# Substitutions in a minibinder against a HicB family antitoxin

The target was a type II toxin-antitoxin system HicB family antitoxin from Psychrobacter.

Target sequence: MSNLYPAKFEECFTEVEHSIGPDYHISDGFVVTFRDVPEANTQGDTFIEAAEMAQDALQTAMEFYDEDNKPRPKPSAAIHGDVMIDINSEVQSD

Starting binder sequence: QEEEEEEEEEEELEELTREELQAFYNRALELLEKAKESGADKKAVNIASIMLQYAYNRHINSEKPDRAVSIIISAIRILESL

This is the structural model for those sequences.
């Protein structure tokens, strides 16, 4: 049984117009999407925050499927650029 | 003496070859596997894994590896703290 799901990290940038100095780009965080578990799509202000939020969202989604007695989505094969994310723990009854 | 050493380290980080960056990545993977086997904090292990995969996909495979070094070093620091 595989606990690894493919996720895509996309860095976002915002161009900031500055009244005193030149315009510049700043990192506007990361969006993380899961093809197989779209309800776990998340975002964060930094890479590490986005990774933490994505991992937690995936864990929560798997818990929800289990609590509802629904089969967990089958993971797709990774495509170029995917990050495979594991759940923190097997969330099952004792 | 210390100024020369610091300058060399900065130059090495900016000019690491693809092979040298790959070696840092491989060491980080070894640490990751050891952390998994030792039963280290699964959340921290997962975050380090995400960091290493992202660095590999974005920088090591793009033939412009210079931005991956800081991510890989940070992952190593996380893993060594476990």
């Amino acid at each position: 049984m595989s606990n690894l799901y493919p996720a895509k990290f996309e860095e976002c940038f915002t161009e900031v117009e500055h009244s005193i100095g030149p315009d510049y780009h700043i990192s506007d965080g990361f969006v993380v999407t899961f093809r197989d578990v779209p309800e776990a799509n998340t975002q964060g202000d930094t890479f590490i925050e986005a990774a933490e939020m994505a991992q937690d969202a995936l864990q929560t989604a798997m818990e929800f499927y289990d609590e509802d007695n629904k089969p967990r989505p089958k993971p797709s094969a990774a495509i170029h650029g995917d990050v495979m994310i594991d759940i923190n723990s097997e969330v099952q009854s004792d | 003496q210390e100024e020369e050493e610091e300058e060399e380290e900065e130059e090495e980080l900016e000019e690491l070859t693809r092979e040298e960056l790959q070696a840092f990545y491989n060491r980080a993977l070894e640490l990751l596997e050891k952390a998994k086997e030792s039963g280290a904090d699964k959340k921290a292990v997962n975050i380090a894994s995400i960091m290493l995969q992202y660095a590999y996909n974005r920088h090591i495979n793009s033939e412009k590896p210079d931005r991956a070094v800081s991510i890989i070093i940070s992952a190593i620091r996380i893993l060594e703290s476990l």

All structures and binding outcomes were computed predictions, not measurements.

## Round 1: I47L, I50Q, N57D, N61G

In the starting binder, the first parent, Ile47 touched target Ala51 and Glu52, and Ile50 lay against target Phe9, Phe47, Ala51, Val83 and Ile85. Binder Asn57 hydrogen-bonded to the backbone of target Gly81 and Asp82, while Asn61 grazed target His80.

Predicted binding deteriorated sharply, and the parent was kept. No reliable pose emerged, possibly because glutamine brought a polar amide into a hydrophobic patch.

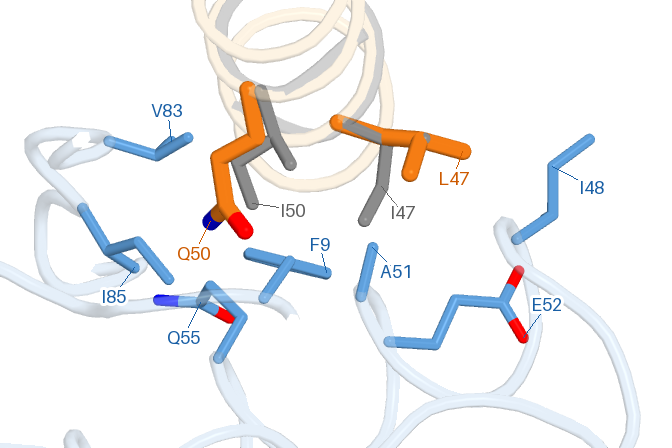
Binder I50Q and I47L overlaid on the parent's pose near target Phe9, Ala51 and Ile85, with old side chains gray, new ones orange and target residues blue. Here and below, any dashes link polar atoms that lie close in one sampled model; some don't hold up in repeat predictions, and the text doesn't count them.

## Round 2: I47L, I50N, M51F, Q53L

Besides Ile47 and Ile50, this round replaced binder Met51, which touched target Phe47, and Gln53, which contacted target Val83 and Met84 and hydrogen-bonded to the latter's backbone.

Against the parent, the variant likely lost heavily on binding and was dropped. It could not be placed with confidence. A polar residue at binder position 50 was again a suspect, as was the repeated I47L.

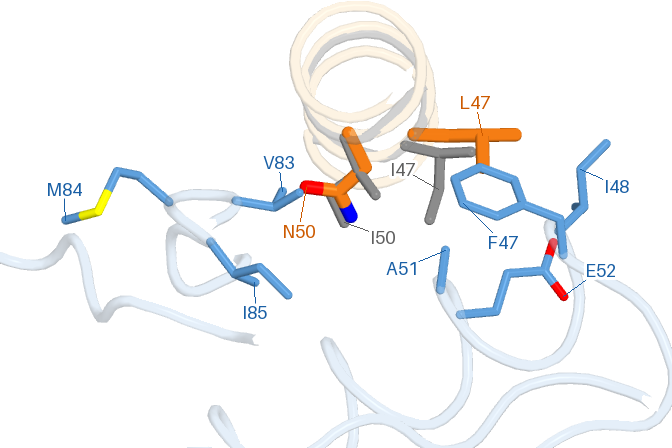
Binder I50N and I47L overlaid on the parent's pose near target Phe47, Ala51 and Val83.

## Round 3: K43Y, I50M, K64P

Binder Lys43 formed a salt bridge with target Asp56 and touched Asn88. Binder Ile50 occupied the hydrophobic patch, and Lys64 had no lasting contact.

These substitutions strengthened predicted binding and were carried forward. Binder Tyr43 lay against target Glu52 and Gln55, while Met50 contacted target Ala51, Gln55, Val83 and Ile85. Binder Asn46 gained a hydrogen bond to target Gln55. A broad ring and a flexible nonpolar chain may have fitted the target helix better, though neither was tested alone.

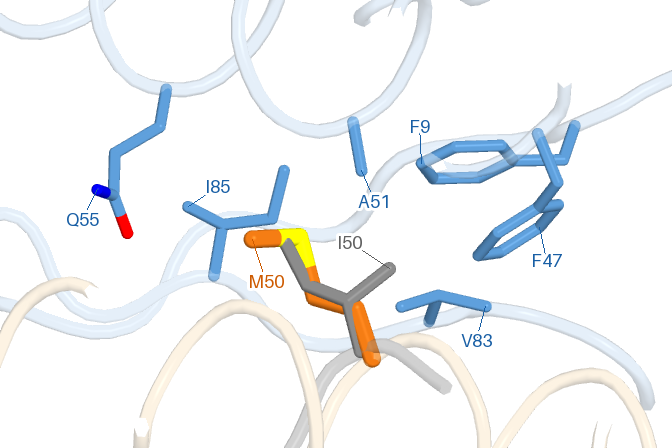
Binder I50M among target Phe9, Phe47, Ala51, Gln55, Val83 and Ile85.

## Round 4: M50N, Q53F, N57H, R67K

Binder Met50 covered the hydrophobic patch, Gln53 and Asn57 hydrogen-bonded to the target backbone, and Arg67 formed a salt bridge with target Glu11.

The variant was predicted to underperform the parent by far and was discarded. Its pose was uncertain. Losing nonpolar surface at binder position 50, together with both backbone-binding amides, was a plausible cause.

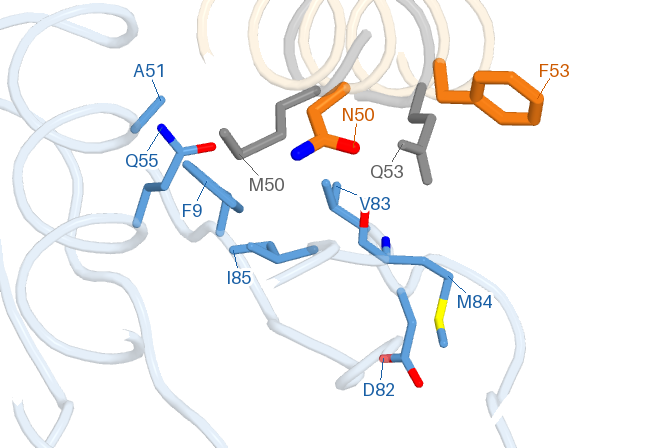
Binder M50N and Q53F overlaid on the parent's pose near target Val83, Met84 and Ile85.

## Round 5: K34E, M51A, I60E, N61D

Binder Met51 touched target Phe47 and Ile48. Binder Ile60 brushed target His80, Asn61 hydrogen-bonded to it, and Lys34 had no stable contact.

By the model's reckoning, the variant was a stronger binder and became the parent. Binder Ala51 still touched target Phe47, as Ile71 now did, while binder Ile47 and Ser74 reached target Ile48. Binder Asp61 kept the His80 bond and added packing, although Asn46 lost its bond to target Gln55. The smaller alanine may have let the surrounding helices settle closer.

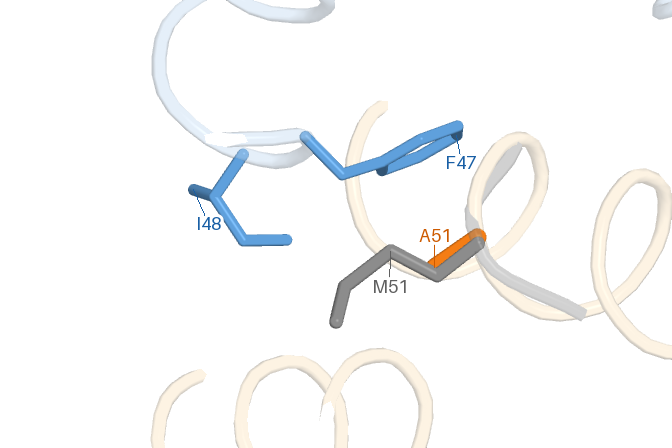
Binder M51A beside target Phe47 and Ile48.

## Round 6: I47H, A51M, I71Y

Binder Ile47 rested on target Ile48, Ala51 and Glu52, while binder Ala51 and Ile71 touched target Phe47.

Predicted binding fell steeply, so the parent stayed. The binder adopted a different pose, with His47 on target Thr60, Met51 and Tyr71 on target Phe64, and Tyr71 hydrogen-bonded to target Asp68. The combined bulk probably no longer fitted the original site.

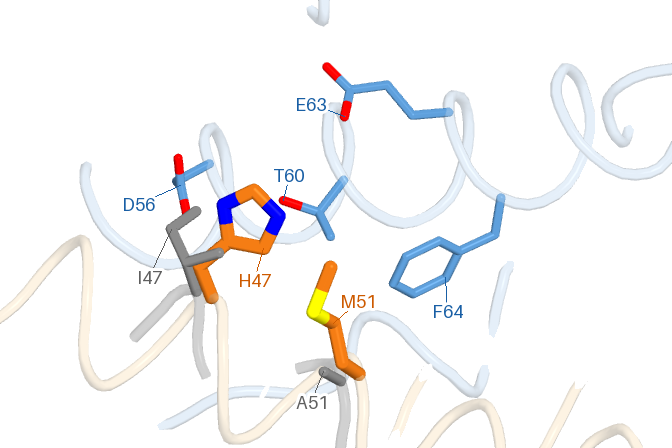
Binder I47H and A51M near target Thr60 and Phe64, with the parent overlaid on the variant's pose.

## Round 7: E11K, E37R, S49N, L82Q

None of binder Glu11, Glu37, Ser49 or Leu82 was in sustained contact with the target.

The variant likely won on binding and replaced the parent. Binder Asn49 only grazed target Met84, but Tyr43 gained a hydrogen bond to the backbone of target Glu52, and Tyr54 reached target Val83. The effect appeared indirect; added positive charge may have suited this acidic target.

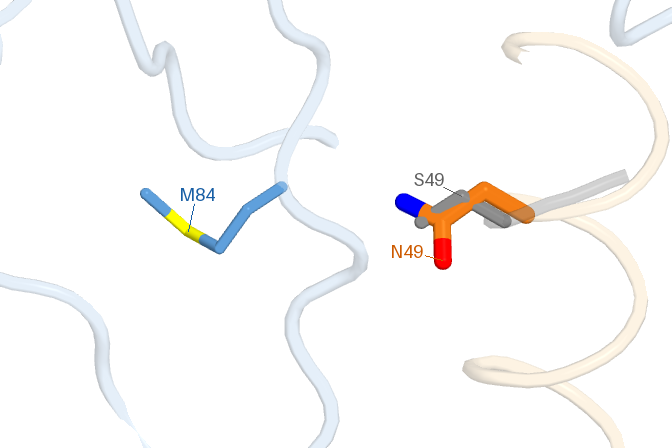
Binder S49N beside target Met84.

## Round 8: E60Y, S74V

Binder Glu60 lightly touched target His80, and Ser74 lay against target Ile48.

The pair weakened predicted binding and was not kept. Binder Val74 still touched Ile48, but Tyr60 found no lasting partner. Hydrogen bonds from binder Tyr43, Asn57 and Asp61 to target Glu52, Gly81 and His80, respectively, disappeared, suggesting that the larger residues nudged the helices out of place.

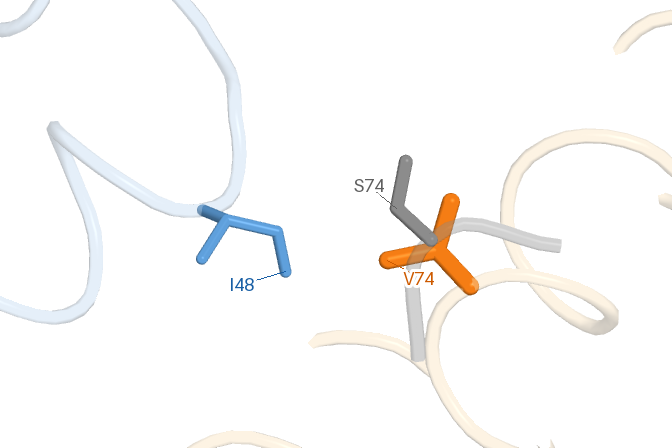
Binder S74V beside target Ile48.

## Round 9: I47V, A51L, D61N, S74N

Binder Ile47, Ala51 and Ser74 lined the target helix around Phe47 and Ile48, and binder Asp61 hydrogen-bonded to target His80.

The variant was expected to fall far short of the parent and was set aside. No dependable pose was found. Leucine and asparagine may have crowded the snug fit around that helix.

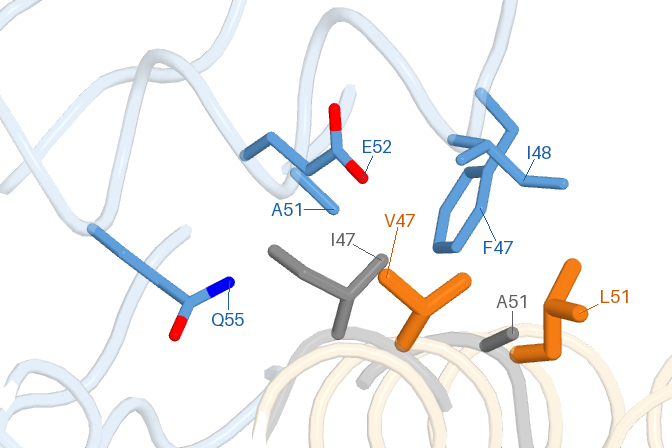
Binder I47V and A51L near target Phe47, Ile48 and Glu52.

## Round 10: Y43K, N57I

Binder Tyr43 covered target Glu52, Gln55 and Asp56, hydrogen-bonding to Asp56 and the Glu52 backbone. Binder Asn57 bonded to the backbone of target Gly81 and Asp82.

The model rated the variant a weaker binder, and the parent was retained. Binder Lys43 made only a salt bridge with target Asp56, and Ile57 touched target Gly81 without hydrogen bonds. Binder Met50 and Arg67 also lost packing on target Gln55 and Glu11, respectively. The salt bridge probably could not replace the ring's broad contact, although N57I confounded the comparison.

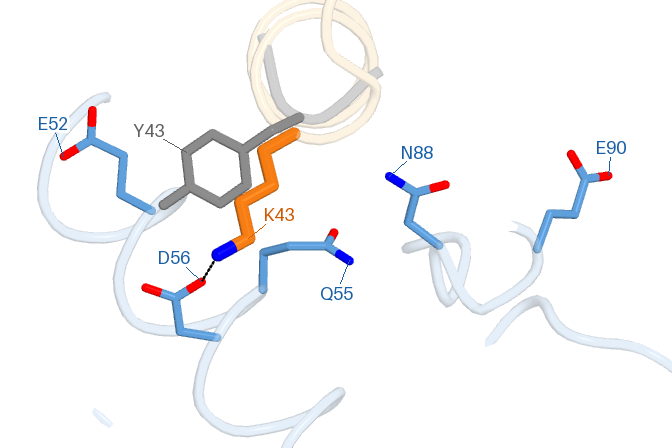
Binder Y43K near target Glu52, Gln55 and Asp56.

## Round 11: K42E, N49A, N57D, R58W

Binder Asn57 held the target loop backbone. The others made glancing contacts: Lys42 with target Ser89, Glu90 and Gln92, Asn49 with target Met84, and Arg58 with target Glu11.

Modelled binding deteriorated, leaving the parent in place. Binder Glu42 and Asp57 hydrogen-bonded to target Asn88 and His80, respectively, but Ala49 and Trp58 made no steady contact, and Tyr43 lost its hydrogen bonds. The shift toward negative charge may have been unfavorable against an acidic target.

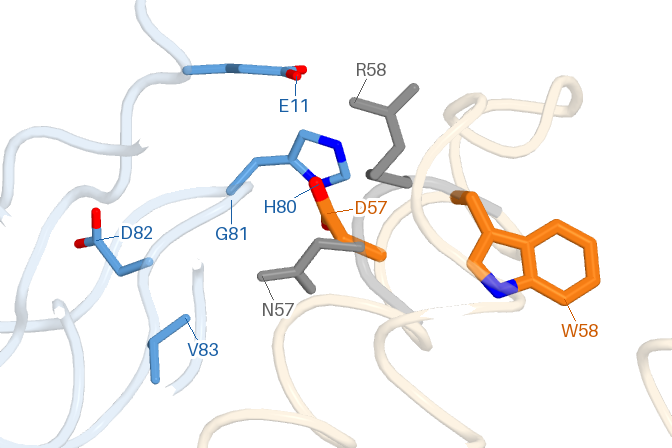
Binder N57D and R58W near target Glu11, His80, Gly81 and Asp82.

## Round 12: N57I, R67K

Binder Asn57 bonded to the backbone of target Gly81 and Asp82. Binder Arg67 lay on target Glu11 and Phe13, forming a salt bridge with Glu11.

The variant likely beat the parent on binding and was adopted. Binder Ile57 rested against Gly81 and Asp82, while Lys67 kept the salt bridge and added a hydrogen bond to target Ser27. The backbone bonds at position 57 thus appeared dispensable, pointing to Y43K as the likelier liability in round 10.

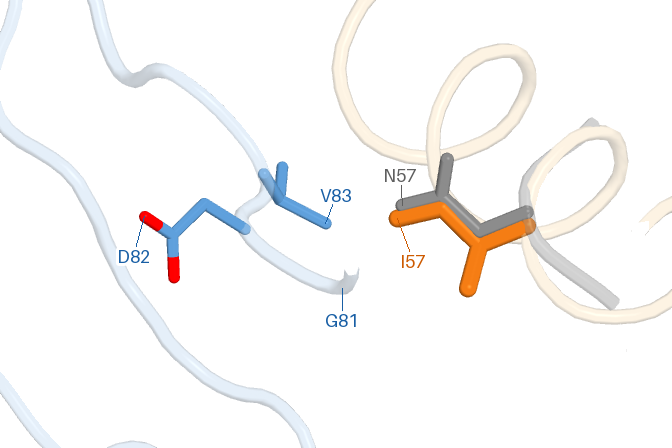
Binder N57I beside target Gly81, Asp82 and Val83.

## Round 13: I47M, A51G, D61N

Binder Ile47 contacted target Ile48, Ala51 and Glu52, binder Ala51 touched target Phe47, and binder Asp61 bonded to target His80.

These substitutions greatly weakened predicted binding and were rejected. Binder Met47 lost Ile48, Gly51 hardly reached Phe47, and Asn61 left His80. Binder Tyr43 lost target Asp56 and traded its Glu52 backbone bond for a side-chain bond. Glycine probably removed useful packing and may have loosened the helix.

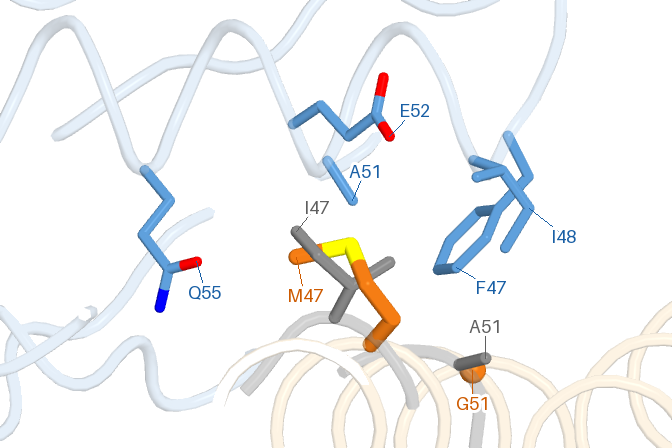
Binder I47M and A51G near target Phe47, Ile48 and Glu52.

## Round 14: I47M, A51I, I71V, I78V

Binder Ala51 and Ile71 touched target Phe47, while binder Ile47 and Ile78 touched target Ile48.

The variant was computed to underperform the parent badly and was dropped. Binder Met47 kept its partners and Ile51 added Ile48, but Val71 lost contact and Val78 scarcely reached the target. Binder Tyr43 shifted, losing its bonds to target Asp56 and the Glu52 backbone despite new contacts. A bulkier position 51 and shorter neighbors probably disturbed the close fit.

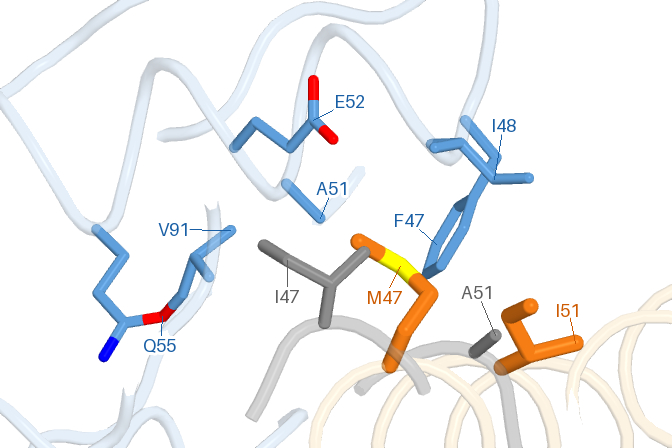
Binder I47M and A51I near target Phe47, Ile48 and Glu52.

## Round 15: R27E, K67R, I73Q

Binder Lys67 engaged target Glu11 and Ser27, whereas binder Arg27 and Ile73 had no persistent contact.

By the model's estimate, the variant was a much weaker binder, and the parent stood. Binder Arg67 kept the Glu11 salt bridge but lacked the Ser27 bond. Contacts did not explain so large a drop, since earlier parents also carried Arg67; the other substitutions may have affected charge or folding.

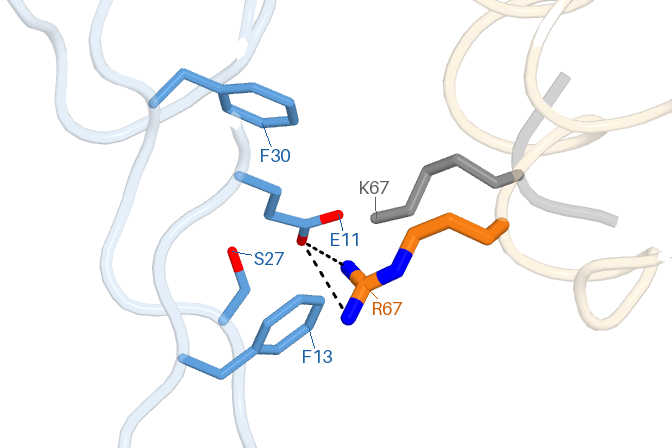
Binder K67R near target Glu11, Phe13, Ser27 and Phe30.

## Round 16: Y43H, I47H, E60K, K67E

Binder Tyr43 and Ile47 covered the target helix from Ile48 to Asp56. Binder Glu60 skimmed target His80, and Lys67 paired with target Glu11.

Predicted binding worsened greatly, and the variant was discarded. No credible pose remained. Binder Glu67 would probably repel target Glu11, and the histidines offered less hydrophobic surface.

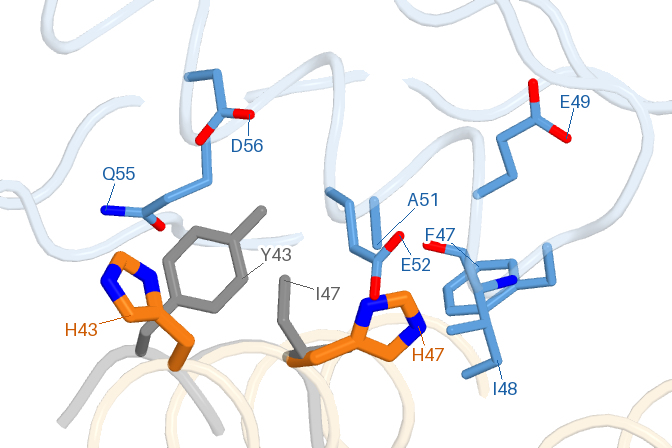
Binder Y43H and I47H overlaid on the parent's pose near target Ile48, Glu52 and Asp56.

## Final design and target preferences

The best design came from round 12 and included the substitutions from rounds 3, 5 and 7. It had a confidently modelled interface and far better predicted binding than the start.

Final binder sequence: QEEEEEEEEEKELEELTREELQAFYNRALELLEEAKRSGADKYAVNIANMALQYAYIRHEDSEPPDKAVSIIISAIRILESQ

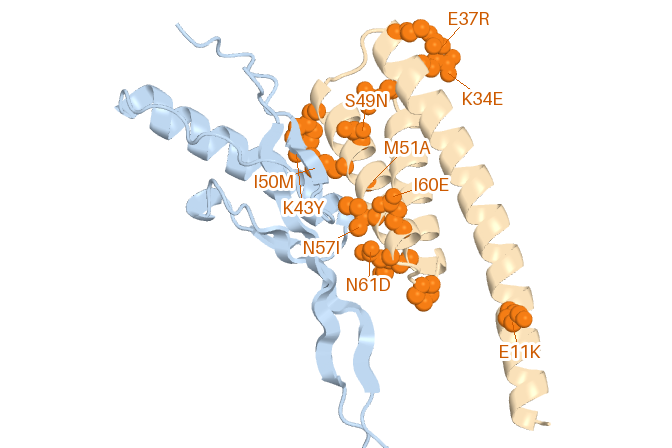
The final complex, with the target pale blue, the binder pale orange and side chains differing from the start as orange spheres.

Because substitutions came in groups, individual preferences remain inferences. The predictions favored a closely fitted hydrophobic center: binder Met50 on target Ala51, Val83 and Ile85, and the unchanged Tyr54 on target Phe9, Phe30, Phe47 and Val83. Around target Phe47 and Ile48, they favored isoleucines at binder positions 47, 71 and 78, with small Ala51 and Ser74.

At the rim, they favored binder Tyr43 across target Glu52, Gln55 and Asp56, and binder Gln53 and Asn46 bonding to the backbone of target Met84 and Asp86, respectively. Binder Ile57 covered target Gly81 and Asp82, Asp61 bonded to target His80, and positively charged Arg58 and Lys67 paired with target Glu11.

The predictions disfavored variants with a polar residue at binder position 50, any tested replacement of Ile47 or Tyr43, glycine or renewed bulk at position 51, or an acidic residue facing target Glu11.